# Side-chain swaps in a minibinder against Cmr5

The target is the CRISPR type III-B/RAMP module-associated protein Cmr5 from a Chloroflexota bacterium, possibly one domain of it: MNNLDKRAAQTAQKIVAQTLESKSSEVDNLATKALGVLQAQGVYAATLFLYSRTGKADKAIAPVIRGELLNLVPPLAPGATAPADEAQAALSFVTEHIAGDLDTLLLVKQVWEQTLIYVRYGAKARG

The starting design is a 93-residue minibinder: DESEEALDELIRELGTFERLRYIFLIEISKTGGDEEEYRKVVRSFLKIAEKLYEGFEKKAEEVIESIDEEDLEIVRIIEEELLEIIREYAKLL

The site centers on a target helix bearing Tyr44, Ala45, Leu48 and Phe49. A turn at Gly42 leads into this helix, and a polar loop containing Ser52, Arg53 and Thr54 follows it. Thr95, Ala99 and Leu102 lie farther out. The binder covers this surface with its helices 1 and 3.

All structures and effects described here come from a structure prediction model, and no binding has been measured. Each mutant is compared with its parent, the best design up to that point.

## The Leu48 patch, the Gly42 turn and their surroundings

Ile78→Leu, in binder helix 3, gives a predicted loss. Ile78 rests against target Leu48, whereas the mutant has no reliable binding pose. The two side chains are equal in size, so the position of the branch may matter here.

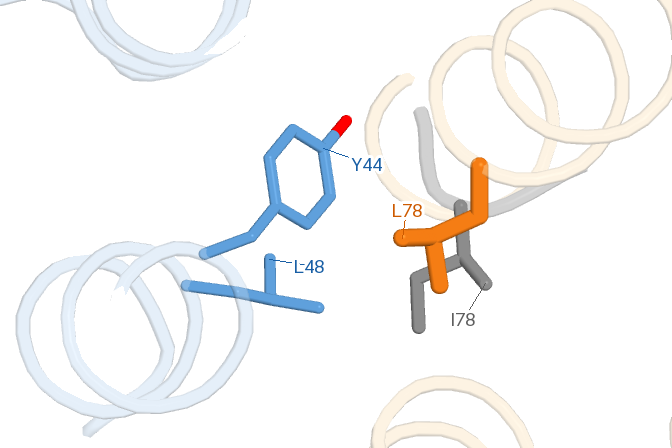
Ile78→Leu near target Tyr44 and Leu48, with the old side chain in gray, the new one in orange and target residues in blue. In every panel, a dashed line is a polar contact in that particular model; the text follows the consensus of the predictions, so the two can differ.

Glu18→Thr, in helix 1, is disfavored by the calculation. Glu18 lies against target Gly42 and Val43 and hydrogen-bonds to the backbone of Val43 and Tyr44. Backbone NH groups at the start of a helix are natural partners for a carboxylate. Threonine is probably too short to reach them, and the model cannot place this mutant with confidence.

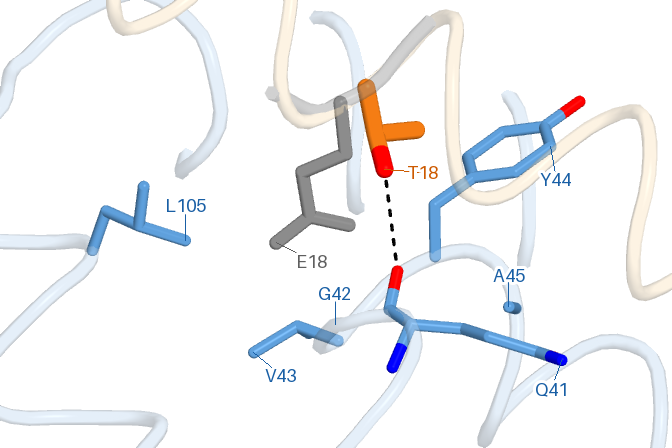
Glu18→Thr beside target Gly42, Val43 and Tyr44.

With Glu18→Ala, predicted affinity decreases. The docking again becomes uncertain. Alanine suits a helix well, but its methyl group cannot replace the glutamate's hydrogen bonds.

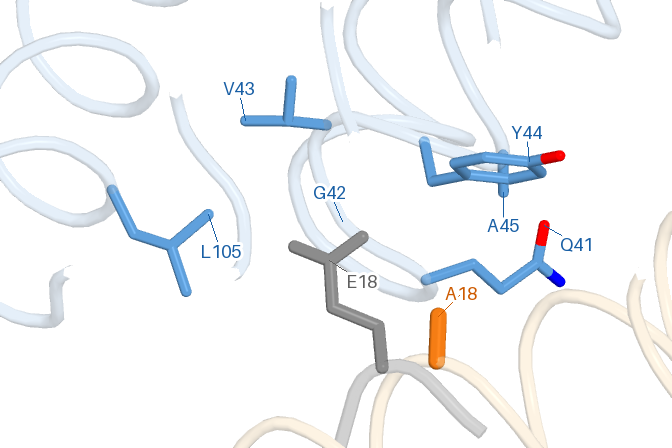
Glu18→Ala beside target Gly42, Val43 and Tyr44.

Asp71→Glu, in helix 3, comes out behind in the prediction. Asp71 only grazes target Thr54, yet lengthening it by one carbon leaves no trustworthy pose. So faint a contact does not explain the result.

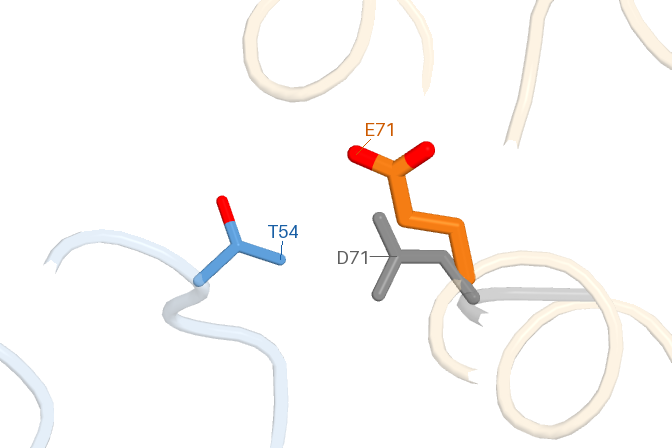
Asp71→Glu near target Thr54.

Glu18→Phe underperforms in silico. Phenylalanine has length but no polar tip to offer the target backbone, and no convincing complex emerges. This suggests that reach alone is insufficient at the Gly42 turn.

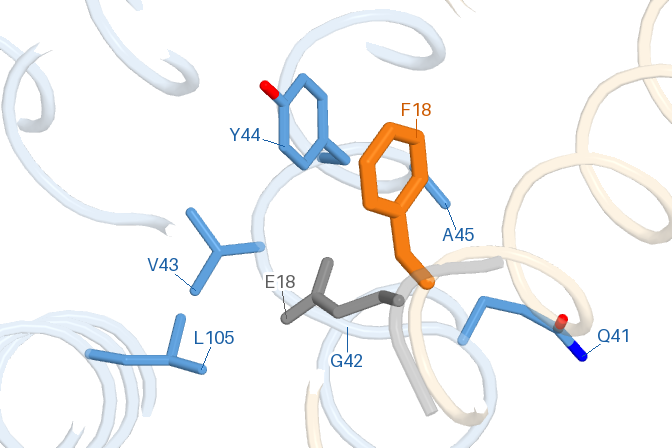
Glu18→Phe beside target Gly42, Val43 and Tyr44.

Asp8→Ser + Glu18→Leu produces a predicted loss. The pair removes both the salt bridge from binder Asp8 to target Arg53 and the carboxylate at position 18, and the binder's placement becomes unreliable. The result fits the other Glu18 swaps, but the share due to each change is unknown.

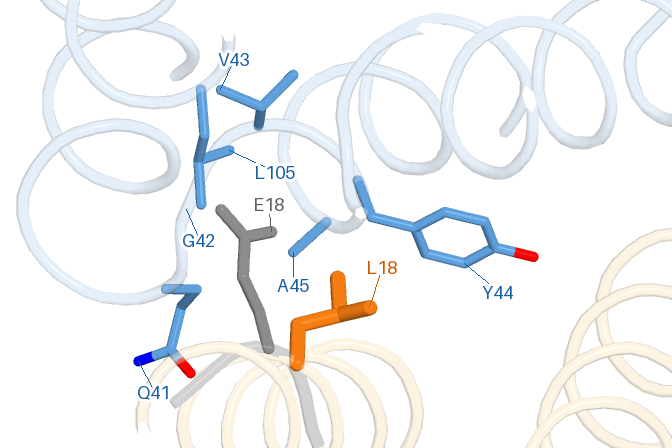
Glu18→Leu near target Gly42, Val43 and Tyr44, with the mutant laid onto the parent's pose.

For Ile78→Tyr, predicted affinity decreases. An aromatic ring replaces the compact side chain on target Leu48, and the model finds no dependable arrangement. Since leucine fares poorly too, the position seems to prefer isoleucine's particular shape. The starting design is still the parent.

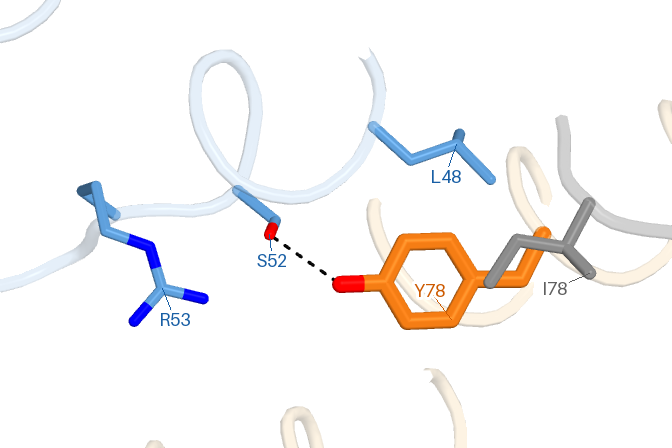
Ile78→Tyr near target Leu48, Ser52 and Arg53.

## Around the Ser52–Thr54 loop

Asp71→Tyr is favored by the calculation. Where aspartate hardly meets the target, tyrosine packs against Thr54 and hydrogen-bonds to Lys59 and the backbone of Arg53. A ring with a hydroxyl plausibly suits this loop because it offers both a broad surface and a polar tip. Binder Glu70 also gains a salt bridge to target Lys59, while binder Ile74 slips off target Ser52. This mutant becomes the parent.

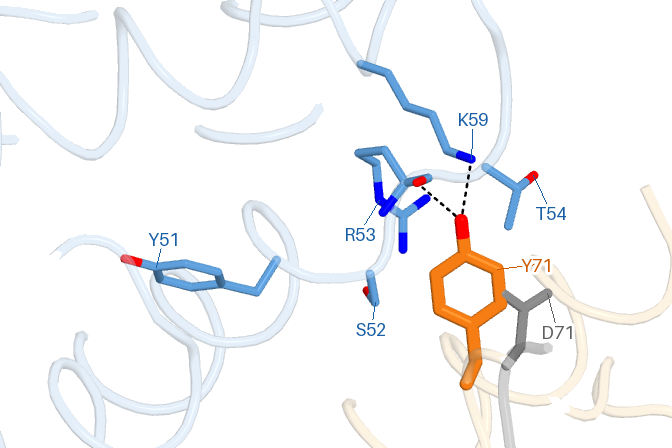
Asp71→Tyr among target Ser52, Arg53, Thr54 and Lys59.

Ile11→Val, in helix 1, comes out behind in the prediction. Isoleucine touches target Ala45, Leu48 and Phe49, while valine, a carbon shorter, no longer reaches Phe49. Nearby, binder Leu14 picks up target Leu48, and binder Ile74 trades Leu48 for Ala87. In this parent, the rearrangement apparently does not make up for the lost packing.

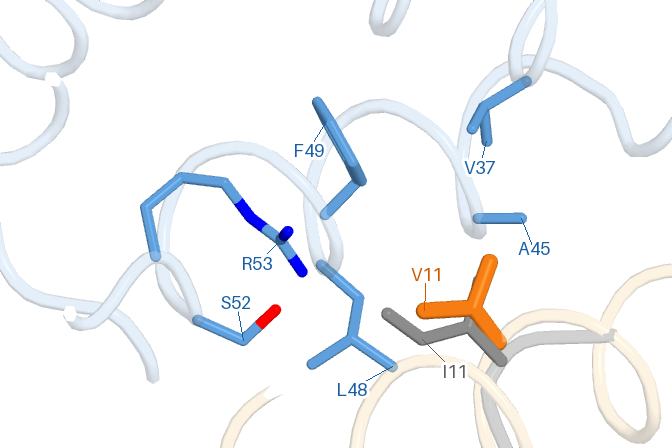
Ile11→Val facing target Ala45, Leu48 and Phe49.

Tyr71→Gln yields a predicted loss. Glutamine still lies against target Thr54 but lacks tyrosine's hydrogen bonds to Arg53 and Lys59. A flexible polar chain seems a poor substitute for the rigid ring, so Tyr71 stays.

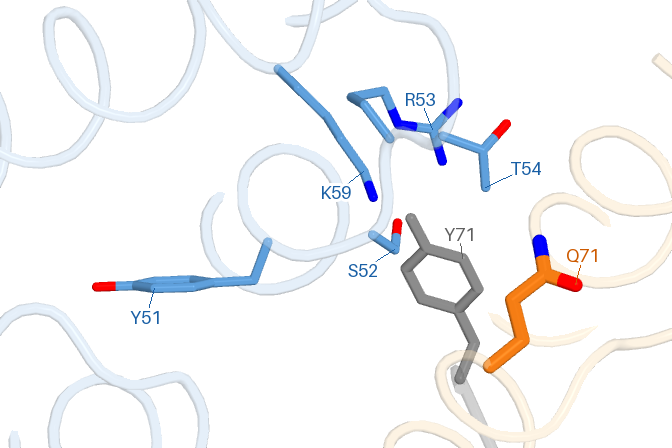
Tyr71→Gln among target Ser52, Arg53, Thr54 and Lys59.

## Along binder helix 1

Tyr22→Phe is disfavored by the calculation. Both rings sit against target Leu102 and Leu106, and the only other change is new packing between binder Glu4 and target Thr54. The contacts do not reveal why removing the hydroxyl has a cost.

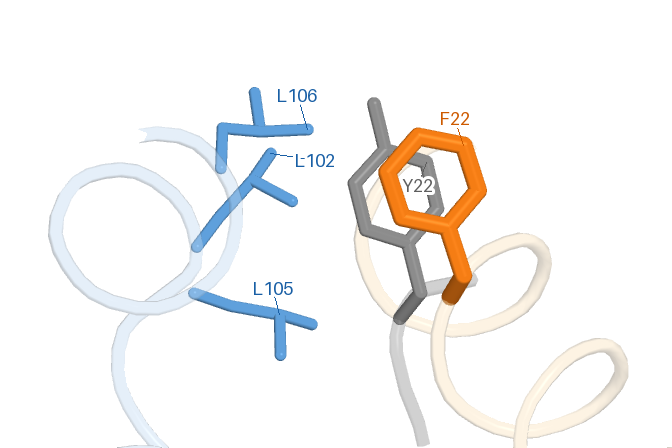
Tyr22→Phe against target Leu102, Leu105 and Leu106.

With Leu14→Val, predicted affinity increases. Leucine packs against target Tyr44, whereas the smaller valine meets both Tyr44 and Leu48. Less bulk may let the helices settle together more closely, although binder Ile74 loses its packing with Leu48. Val14 is carried forward.

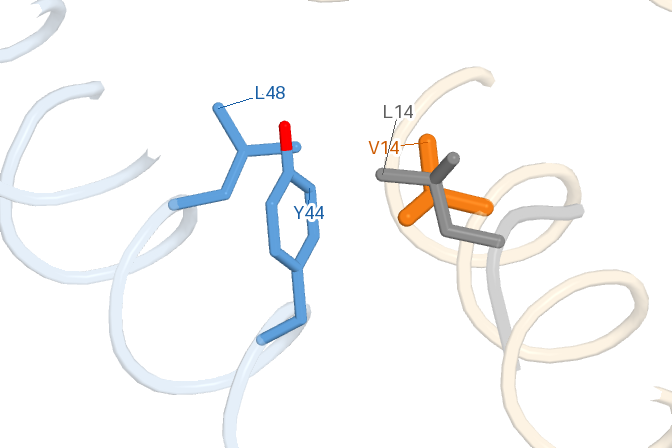
Leu14→Val facing target Tyr44 and Leu48.

Arg12→Lys comes out level in the prediction. Either side chain merely brushes target Gln41, so trading one long, positive residue for another changes little locally. Small shifts elsewhere, including loss of the hydrogen bond from binder Tyr71 to target Arg53, have no clear net effect. The parent keeps Arg12.

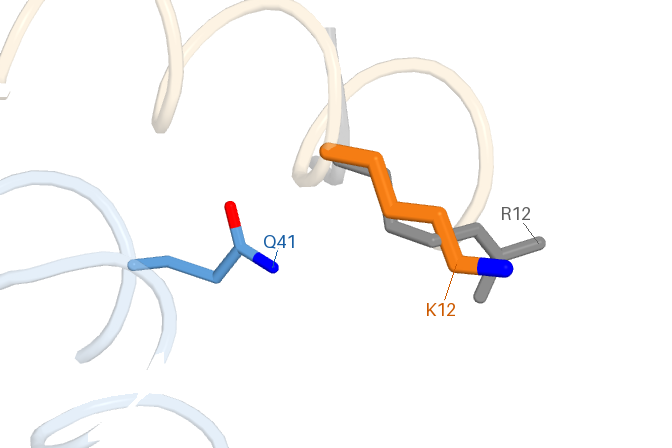
Arg12→Lys near target Gln41.

## Binder helix 3 beside Leu48 and Ser52

Ile74→Leu brings a large predicted gain. In this parent, isoleucine only skims target Leu48, Tyr51 and Ala87, while leucine packs against Leu48 and Ser52. Moving the branch one carbon farther from the backbone probably puts the same bulk where the target can meet it. The Leu74 mutant is the new parent.

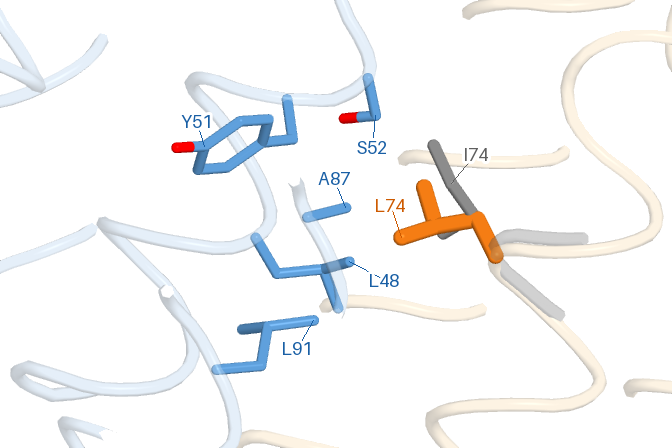
Ile74→Leu among target Leu48, Tyr51, Ser52 and Ala87.

Leu74→Phe underperforms by a wide margin in silico. The ring keeps target Leu48 and Ser52 and adds Tyr51 and Ala87, but other contacts give way. Binder Val14 leaves Leu48, Glu70 loses its salt bridge to target Lys59, and Tyr71 loses its hydrogen bond to target Arg53. Phenylalanine likely overfills the space, showing that one residue can touch more of the target while the interface as a whole suffers. Leu74 is retained.

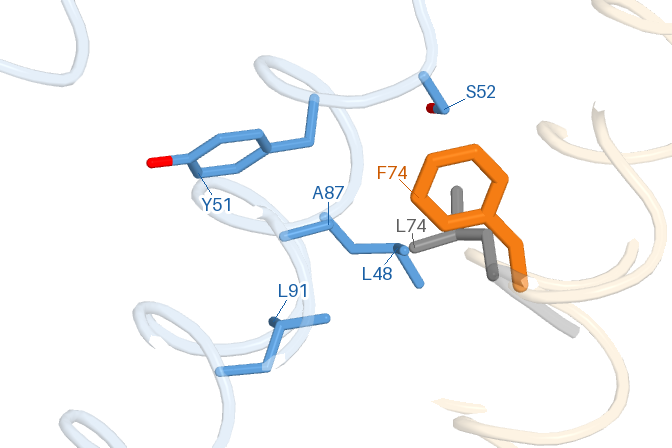
Leu74→Phe among target Leu48, Tyr51, Ser52 and Ala87.

## Helix 1 from Ala45 to the target's Leu102 edge

Ile11→Val + Ser29→Arg outperforms the parent in silico. Val11 again keeps target Ala45 and Leu48 and gives up Phe49. Ser29 has no stable contact, whereas arginine lays its long chain against target Leu102 and forms a salt bridge with Asp103. Binder Leu25 also gains Leu102.

It is tempting to credit Arg29, since Val11 alone was disfavored earlier. However, the parent has since acquired Val14 and Leu74, which could change how Val11 fits, and Arg29 is never tested alone. Both swaps are carried forward.

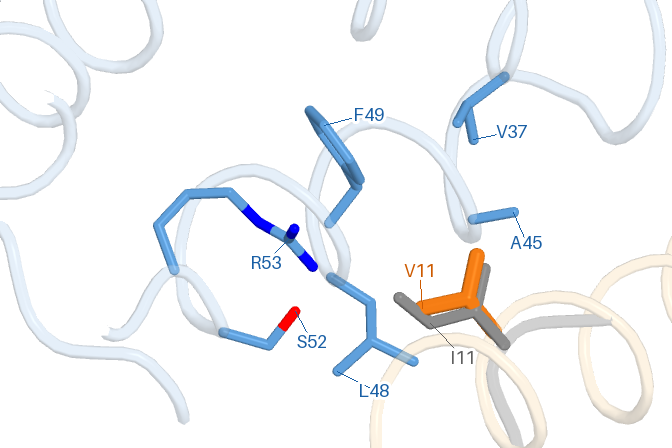
Ile11→Val, from the double mutant, facing target Ala45, Leu48 and Phe49.

Tyr22→Glu leaves predicted affinity about the same. The ring's packing on target Leu102 and Leu106 is exchanged for contact with Leu105 and a salt bridge to Lys109. Meanwhile, binder Arg19 loses its hydrogen bond to target Gln41 and sits near the like charge of Lys109. These changes may roughly cancel, and Tyr22 remains.

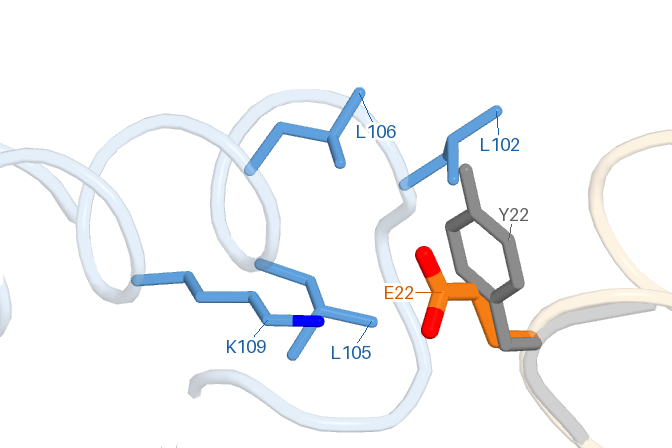
Tyr22→Glu near target Leu102, Leu105, Leu106 and Lys109.

Arg21→Pro causes a large predicted loss. Arginine rests against target Ala99, and proline has no lasting contact. Proline also lacks the NH needed for helical hydrogen bonding, so it probably distorts helix 1. Consistent with this, despite some new packing, binder Val14 leaves target Leu48, and binder Glu18 and Arg19 lose hydrogen bonds to the target backbone at Ala45 and Ala40, respectively.

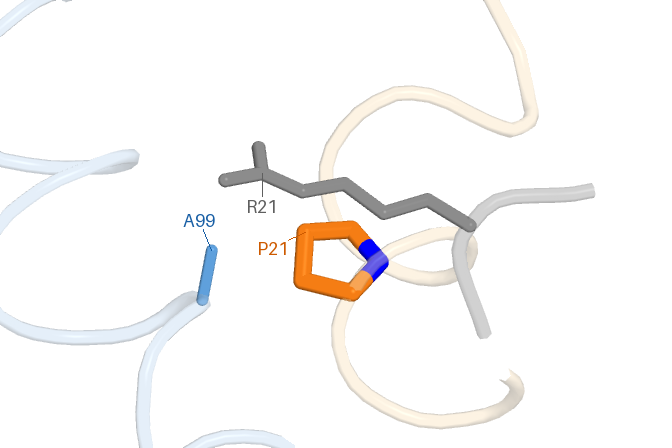
Arg21→Pro near target Ala99, with the parent binder laid onto the mutant's pose.

## The whole interface

The best design carries Ile11→Val + Leu14→Val + Ser29→Arg + Asp71→Tyr + Ile74→Leu. It comes out far ahead of the start in the prediction, with a confidently modelled interface.

Its sequence is: DESEEALDELVREVGTFERLRYIFLIEIRKTGGDEEEYRKVVRSFLKIAEKLYEGFEKKAEEVIESIDEEYLELVRIIEEELLEIIREYAKLL

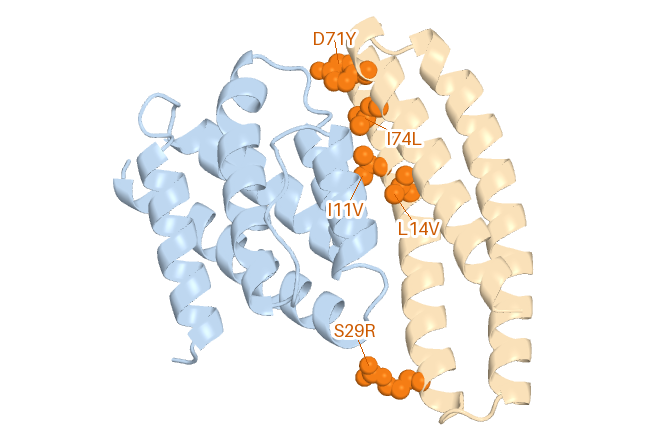
The final complex, with the target in pale blue, the binder in pale orange and side chains that differ from the start as orange spheres.

Against this target, the predictions favor closely fitted aliphatic side chains around Leu48: valine at binder position 14, leucine at 74 and isoleucine at 78. Shape matters as well as size, since leucine and isoleucine rank in opposite order at 74 and 78. Position 11 also contributes a branched hydrophobic residue, with valine favored only in the company of Val14, Arg29 and Leu74.

Around that core, the calculation favors Glu18 against the backbone following target Gly42, and Tyr71 against the Ser52–Thr54 loop. The best model also pairs charges along the rim: binder Glu4 and Asp8 with target Arg53, Glu70 with target Lys59, and Arg29 with target Asp103. None of these salt bridges is tested in isolation. Position 12 accepts arginine or lysine, and position 22 accepts tyrosine or glutamate.

The predictions disfavor short or nonpolar replacements for Glu18, aromatic bulk at 74 or 78, glutamate or glutamine at 71, phenylalanine at 22, and proline at 21 within helix 1.